Designing a minibinder for a DUF4333 domain-containing protein

The starting design is a helical minibinder of 83 residues that lies against its target mainly through helix 4, with help from helix 1. The target is a DUF4333 domain-containing protein from an Acidimicrobiaceae bacterium, and the sequence used may be just one domain of it.

Target: MTILMAILLLASGCGSKPAFKDEVAKIIHGRCVVALEQQADSVASLLEAELSIADACTCAVDLVAENYEVIDLTMMGDETMDIVLTNAGRTCTDRLTG

Starting design: DEERRRKRRLRREMRRFFRRNPEARELFYNYFRDFFRQYGADDFDFLYEEDADYDIDEAEEAFAAFVLAYNDPNGRFRRFLRA

Here is the predicted structure of the unmutated complex.
Amino acid sequence: MTILMAILLLASGCGSKPAFKDEVAKIIHGRCVVALEQQADSVASLLEAELSIADACTCAVDLVAENYEVIDLTMMGDETMDIVLTNAGRTCTDRLTG
Amino acid sequence: DEERRRKRRLRREMRRFFRRNPEARELFYNYFRDFFRQYGADDFDFLYEEDADYDIDEAEEAFAAFVLAYNDPNGRFRRFLRA
């Protein structure tokens, strides 16, 4: 199962378009941590799974990169950015703890 | 054509951003000084030329990283602007 999933990801080219580059990724990750730590249910789920908020936000950065181009992020207001990152963080928490 | 479209969009977004935030022009140039110097530029006006030859991936990353840092309420620019 794990080997097959890895082969499918490589064959589909999931890594062909890179995630956000270092500086953008760092900024988004930091904002995700601040947003997700306000979500008590996510924090509790991560703690039970022996995972950190930072772990969930690493996943969230990749999820945002899948759905947004880097230039799209320049057009978001602070409220929209926080909603997007909260949703990505909660989604990633569910994936990591489910 | 894809590269040309991306450069057009970048120019449009940069014009919008720096019209709304004129004080940010000098900050952007200073933060990415090495990027601009590789093109022999004293400012970023060369990016506005239609046929300008530059790395669109690098330019988008530089502008986006700056805008995100500039707008971050807990970021370094927010603290300096308040001081």
């Amino acid at each position: 199962m794990t080997i097959l999933m890895a082969i499918l990801l490589l064959a589909s080219g999931c890594g062909s378009k890179p995630a956000f580059k270092d500086e953008v990724a760092k900024i988004i990750h930091g904002r995700c941590v601040v947003a997700l730590e306000q979500q008590a249910d996510s924090v509790a789920s991560l703690l039970e799974a022996e995972l950190s908020i930072a772990d969930a936000c690493t996943c969230a950065v990749d999820l945002v990169a899948e759905n947004y181009e880097v230039i799209d992020l320049t057009m978001m207001g602070d409220e929209t950015m926080d909603i997007v990152l909260t949703n990505a963080g909660r989604t990633c928490t569910d994936r990591l703890t489910g | 054509d894809e590269e040309r479209r991306r450069k057009r969009r970048l120019r449009r977004e940069m014009r919008r951003f720096f019209r709304r935030n004129p004080e940010a022009r000098e900050l952007f140039y200073n933060y990415f000084r090495d990027f601009f110097r590789q093109y022999g530029a004293d400012d970023f006006d060369f990016l506005y030329e239609e046929d300008a030859d530059y790395d669109i991936d690098e330019a988008e990353e530089a502008f986006a990283a700056f805008v995100l840092a500039y707008n971050d309420p807990n970021g370094r620019f927010r603290r300096f602007l308040r001081a």

Along binder helix 4, E61 rests against target K21 and V24 and hydrogen-bonds to the V24 backbone. Binder F63 meets target I71 and T74, A64 meets V70, A65 meets E23, V67 meets T74, and L68 meets I27 and L73. From helix 1, R9 and E13 both lean on target I71, with R9 also forming a salt bridge to D72 and E13 reaching M75. Binder R76, in a loop, pairs with target E23.

All complexes here are computer models, so both the structures and the binding outcomes are predictions, not measurements. Each candidate is made from and compared with the parent, the best design so far. Mutations are always in the binder.

1. What does V67->E/L68->I/P73->E/R76->F do to helix 4 and the loop after it? The modelled interaction gets much weaker, and the starting design remains the parent. The candidate has no reliable placement on the target. Phenylalanine cannot keep R76's salt bridge to target E23, glutamate puts a charge where V67 lay against target T74, and isoleucine reshapes the contact with target I27 and L73. P73 only grazed target D78. The loss cannot be assigned to any one mutation.

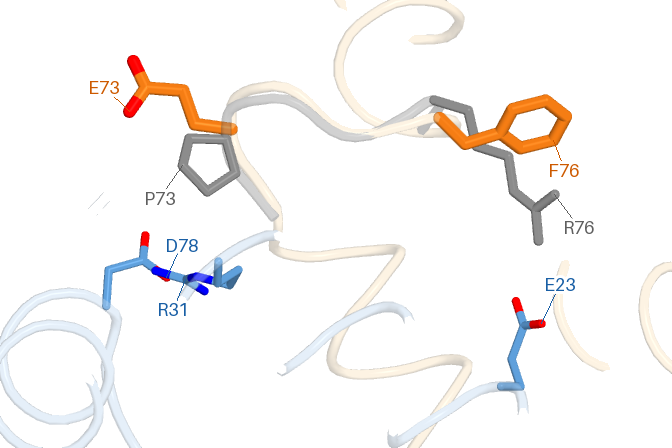
R76->F and P73->E are overlaid on the parent's pose near target E23, R31 and D78, with old side chains gray, new ones orange and target residues blue. These views use one predicted model apiece and draw its polar contacts as dashes; some don't hold up in repeat predictions, and the text doesn't count them.

2. How does D57->E, in helix 4, fare? It is predicted to be neutral and is not kept. The aspartate only brushes target K21, and the glutamate, one carbon longer with the same charge, finds no lasting partner. There seems to be little contact here to lose.

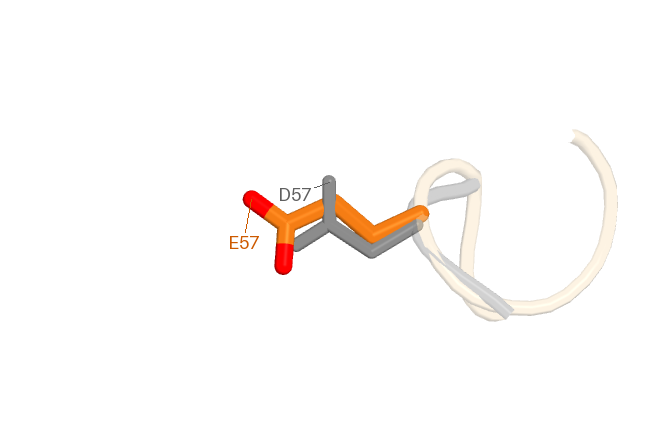
D57->E is shown with the old binder overlaid on the new pose and no target residue near enough to draw.

3. What follows from E13->V/E49->D/E61->Q/L68->D? This candidate is expected to be a weaker binder and is dropped. Its position on the target is uncertain. In the parent, E13 lies against target I71 and M75, E61 against K21 and V24, and L68 against I27 and L73, while loop residue E49 makes no consistent contact. An aspartate facing two hydrophobic side chains is a plausible liability, though this combination does not isolate it.

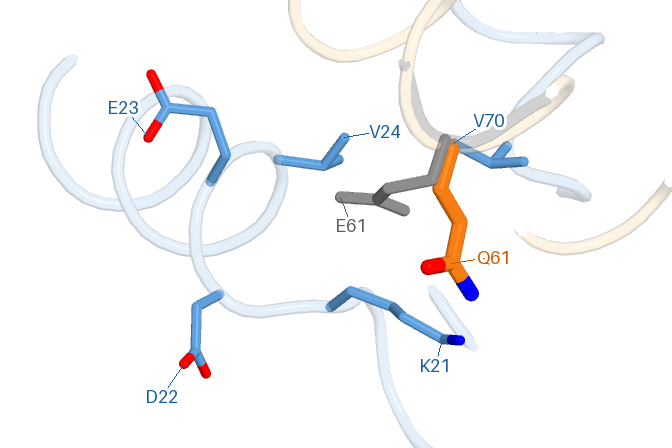
E61->Q is overlaid on the parent's pose beside target K21, D22, E23, V24 and V70.

4. What is the effect of A65->L in helix 4? The mutation is predicted to be deleterious, so the parent stands. Alanine's methyl group sits against target E23, whereas the leucine version yields no dependable pose. The helix may lie too close to the target here for a larger side chain.

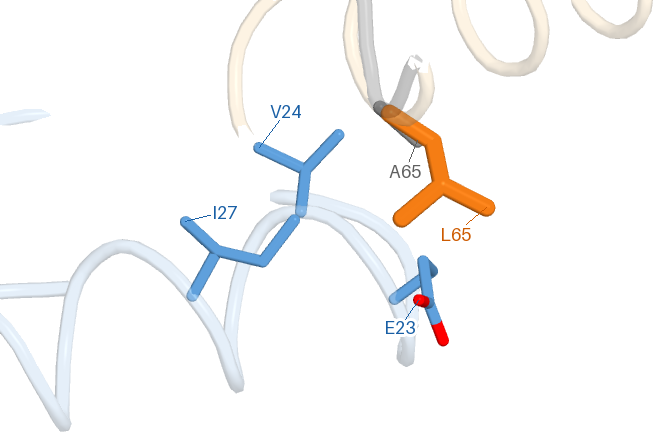
A65->L is overlaid on the parent's pose next to target E23, V24 and I27.

5. What happens with N71->R, toward the end of helix 4? The modelled interaction gets stronger, and this candidate becomes the parent. Asparagine hardly reached target D78. Arginine forms a salt bridge with it and hydrogen-bonds to the backbone of target T74 and M76, while binder L68 gains contact with target M81. A long side chain tipped with hydrogen-bond donors appears to suit this spot, where a target helix ends and can offer free backbone carbonyls.

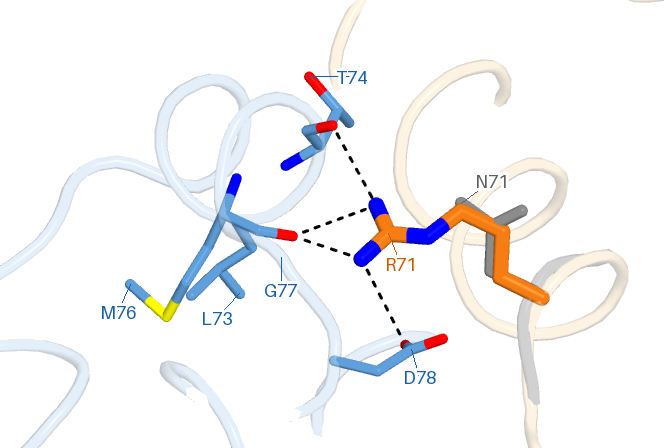
N71->R is shown with target L73, T74, M76, G77 and D78.

6. How does the new parent respond to A65->K? A weaker binder is expected, and alanine stays. Lysine might in principle pair with target E23, which A65 touches, but no convincing pose emerges. Since a hydrophobic and a charged replacement both lose ground, size is the likelier problem.

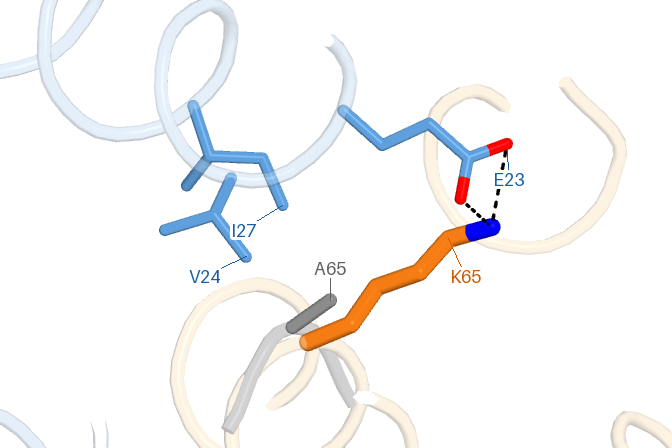
A65->K is shown with target E23, V24 and I27.

7. What does F63->W change in helix 4? The modelled interaction stays about the same, and the mutation is left behind. Phenylalanine lies against target I71 and T74, but the larger tryptophan only skims T74. Binder E61 meanwhile trades contact with target V24 for V70. The contacts do not explain why reduced packing at position 63 costs so little.

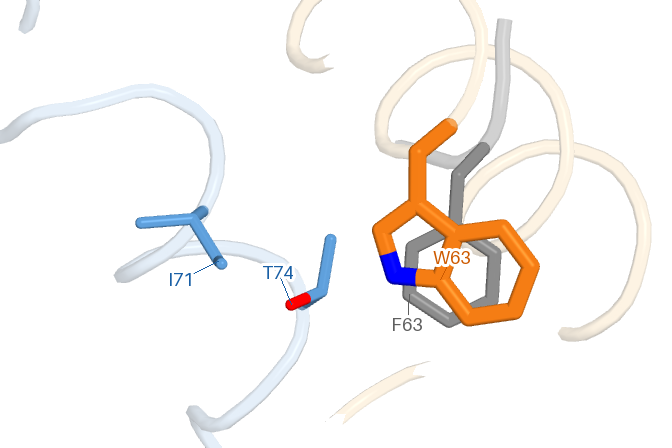
F63->W is shown with target I71 and T74.

8. What comes of E61->Q/A65->W/L68->V/F77->G? The set is predicted to be strongly deleterious and is discarded. No trustworthy pose is found. Tryptophan adds bulk at position 65, where smaller replacements already lost ground. Valine shortens L68, which in this parent reaches target I27, I28, L73 and M81, and glutamine removes E61's charge beside target K21. F77 had no regular target partner. Crowding and lost packing could both contribute.

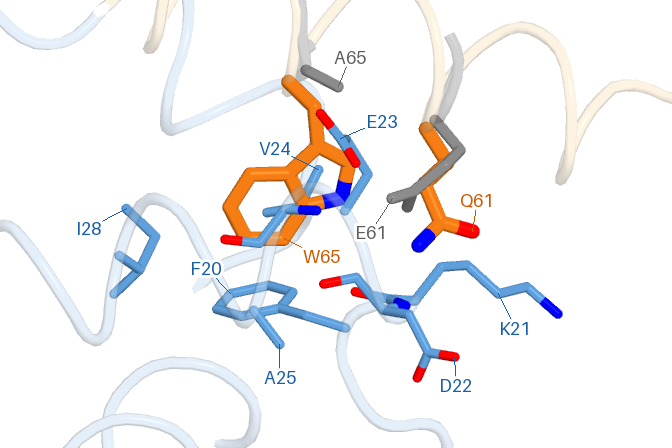
A65->W and E61->Q are overlaid on the parent's pose among target F20, K21, D22, E23, V24, A25 and I28.

9. What does E61->R do on its own? The modelled interaction gets weaker, and the parent is unchanged. Glutamate lies against target K21 and V24 and hydrogen-bonds to the V24 backbone, but the arginine version cannot be placed with confidence. Arginine is poorly suited to accepting a backbone hydrogen bond, and its positive charge may be unwelcome beside K21.

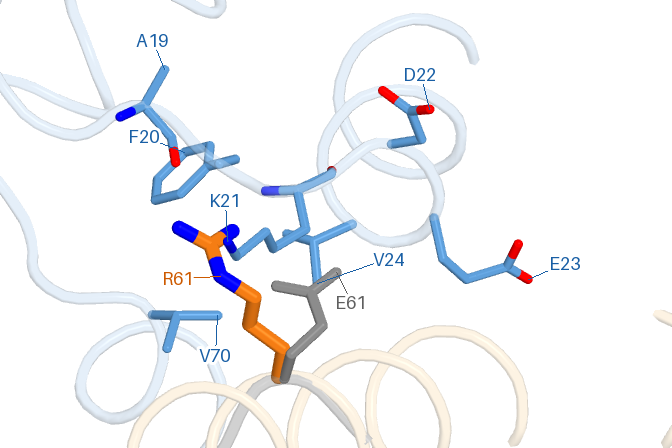
E61->R is overlaid on the parent's pose near target A19, F20, K21, D22, E23, V24 and V70.

10. Where does E60->Q/A64->M/L68->D/F77->N lead? The result is expected to be a much weaker binder and is set aside. It has no well-defined pose. E60 and F77 had little or no target contact, so suspicion falls on the other two mutations. Methionine needs more room than A64 did against target V70, and aspartate brings charge to the hydrophobic patch under L68. Their effects cannot be separated here.

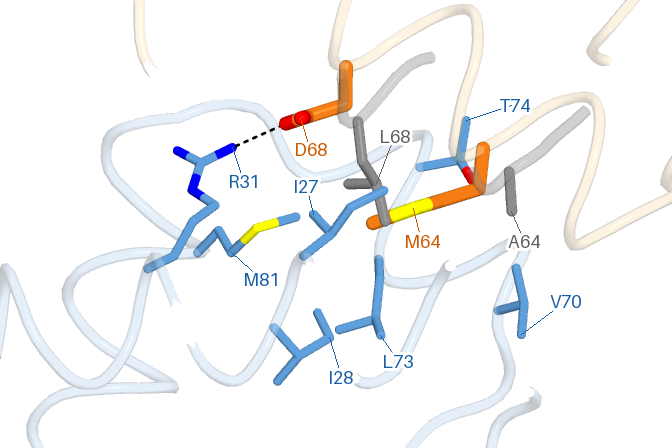
A64->M and L68->D are shown with target I27, I28, R31, V70, L73, T74 and M81.

11. And what of L68->D alone? It is predicted to be highly deleterious, so leucine is retained. Leucine covers target I27, I28, L73 and M81, and without it the model finds no settled pose. A short, charged side chain probably both leaves this patch unfilled and pays to shed its water. This mutation could be enough to explain candidates 3 and 10, although their other mutations may also matter.

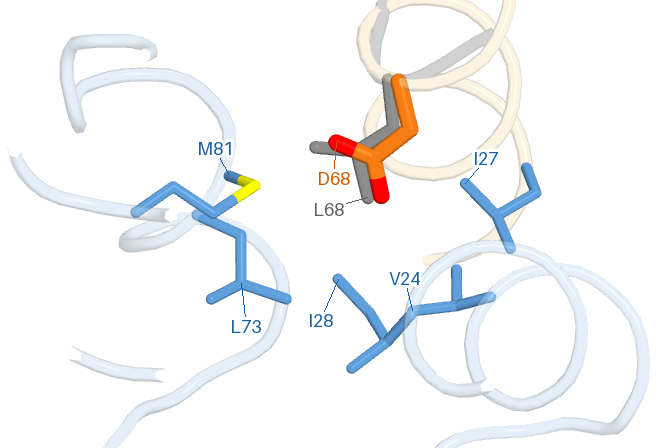
L68->D is overlaid on the parent's pose facing target V24, I27, I28, L73 and M81.

12. What is the outcome of E13->Q in helix 1? It is predicted to be neutral and is not carried forward. Glutamine rests on target I71 and M75 just as glutamate does, though binder R9 loses its salt bridge to target D72. Removing the charge while keeping the shape seems to make little net difference.

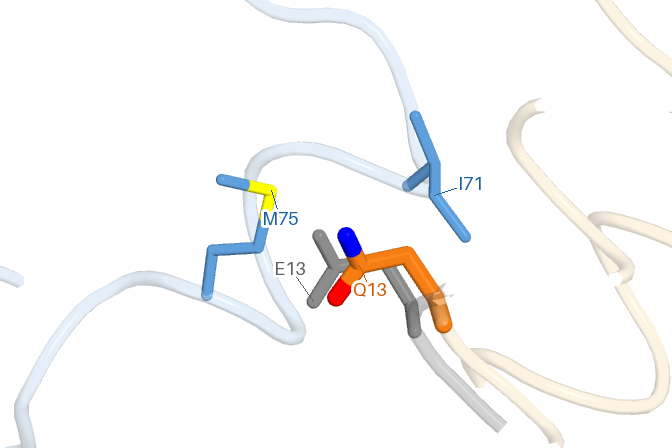
E13->Q is shown with target I71 and M75.

13. How does R9->N/E13->M/E61->K/L68->I turn out? The modelled interaction becomes far weaker, and the parent holds. Again the pose is unresolved. Asparagine cannot make the salt bridges that R9 forms with target E69 and D72 in this parent. Lysine puts a positive charge at position 61, as arginine did, and isoleucine branches closer to the backbone than L68, which may spoil the fit. Methionine's effect beside target I71 and M75 is hidden among these changes.

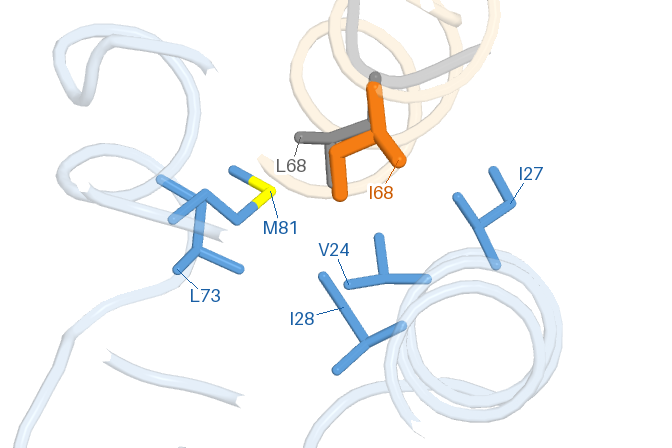
L68->I is overlaid on the parent's pose facing target V24, I27, I28, L73 and M81.

14. What does E13->V do by itself? This candidate is expected to be a stronger binder and becomes the parent. Valine keeps the same partners, target I71 and M75, while binder E61 shifts from target V24 to V70. Since glutamine was neutral, the gain probably reflects a compact nonpolar side chain meeting nonpolar partners, beyond simply losing a charge. The same mutation was in candidate 3, where its companions apparently masked it.

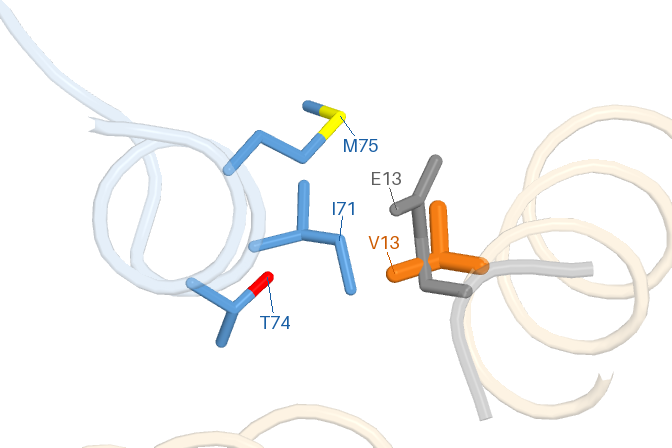
E13->V is shown with target I71, T74 and M75.

15. What results from R9->H/E60->R/E61->F/F63->S? The combination is predicted to be very deleterious and is not adopted. The model offers no firm placement. Histidine is unlikely to keep R9's salt bridge to target E69, and serine is too small to cover target I71 and T74 as F63 did. Phenylalanine removes the polar tip of E61, now against target F20 and V70, and arginine reverses the charge of E60 at the fringe of V70. No single cause can be picked out.

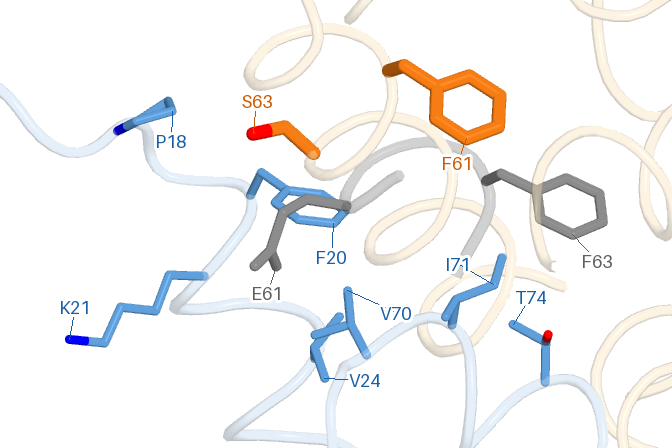
F63->S and E61->F are overlaid on the parent's pose near target P18, F20, K21, V24, V70, I71 and T74.

16. What is the effect of L10->A/E61->H/A62->H/F77->D? The modelled interaction gets much stronger, making this the new parent, and the pose shifts. H61 keeps target F20 and V70, adds K21, E23 and V24, and hydrogen-bonds to the K21 backbone. Histidine's flat, polar ring may suit this mixed surface because it can both pack and hydrogen-bond. Where A62 just grazed target F20, H62 lies against E23 and hydrogen-bonds to it. In the loop, where F77 had no stable contact, D77 touches target I27 and forms a salt bridge with R31. A10, like L10, only brushes target I71.

Elsewhere, binder D57 gains a salt bridge to target K21, and E60 settles against target V70 and I71. Binder R9 loses target E69 and I71, and binder Y31 loses a hydrogen bond to target E23. The predicted gain belongs to the four mutations as a group.

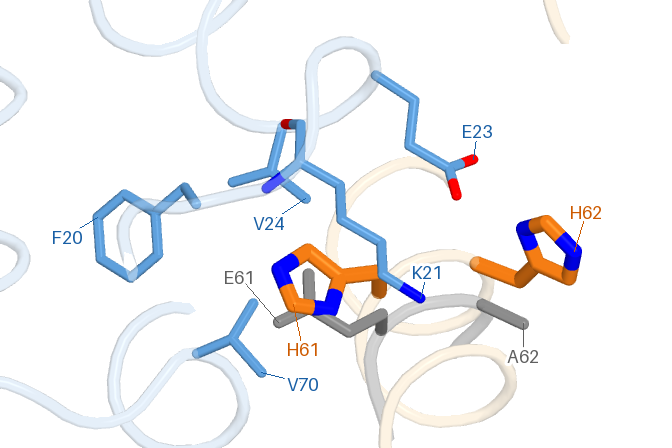
E61->H and A62->H are shown with target F20, K21, E23, V24 and V70.

17. What does D57->Q/E58->D/V67->S/R71->S do along helix 4? A far weaker binder is expected, so the parent stays. Q57 loses the salt bridge to target K21, although D58 forms one in its place. S67 scarcely touches target T74, against which valine packed, and S71 gives up arginine's hydrogen bonds to the backbone of target T74 and M76. Binder H61 also loses target E23 and L68 loses M81, while R6 gains a salt bridge to target E69. The loosened hold around T74 is a likely cause, consistent with candidate 5, but no mutation is isolated.

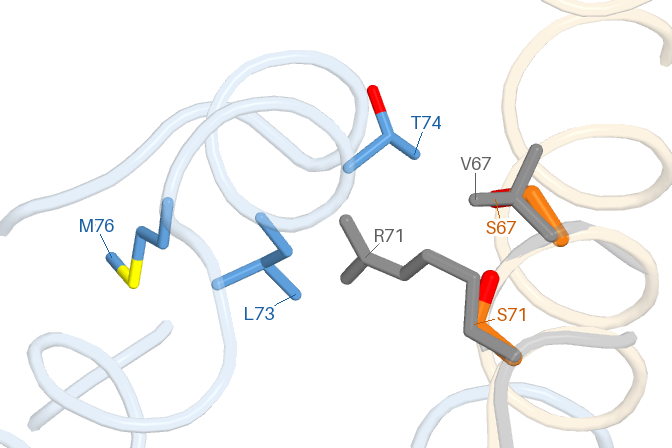
R71->S and V67->S are shown with target L73, T74 and M76.

The best design overall is candidate 16, which carries L10->A/E13->V/E61->H/A62->H/N71->R/F77->D. It is predicted to bind far more strongly than the starting design, and its interface is modelled with confidence.

Final design: DEERRRKRRARRVMRRFFRRNPEARELFYNYFRDFFRQYGADDFDFLYEEDADYDIDEAEHHFAAFVLAYRDPNGRDRRFLRA

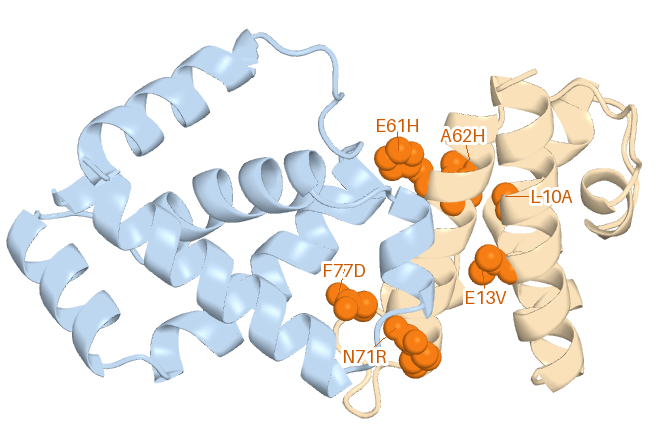
The whole final complex is shown with the target pale blue, the binder pale orange and side chains that differ from the start as orange spheres.

The predictions favor a binder that lays helix 4 across the target's hydrophobic surface and secures the edges with polar contacts. Single mutations give the clearest guidance. Binder position 68 favors leucine, which finally rests on target I27 and M81, and position 65 favors a small alanine against target E23. Position 71 favors arginine reaching the backbone of target T74 and M76, and position 13 a compact hydrophobic residue against target I71 and M75. Binder F63 and V67 add nonpolar packing around target T74, though tryptophan is tolerated at 63.

The predictions also favor, as a set, histidines at binder positions 61 and 62 beside the target's F20 to V24 stretch and aspartate at 77 opposite target R31. In that pose, binder D57 pairs with target K21 and binder R9 with target D72. The changes to avoid, by these predictions, are a negative charge at 68, a large side chain at 65, arginine at 61 and, less certainly, trimming 67 and 71 to serine.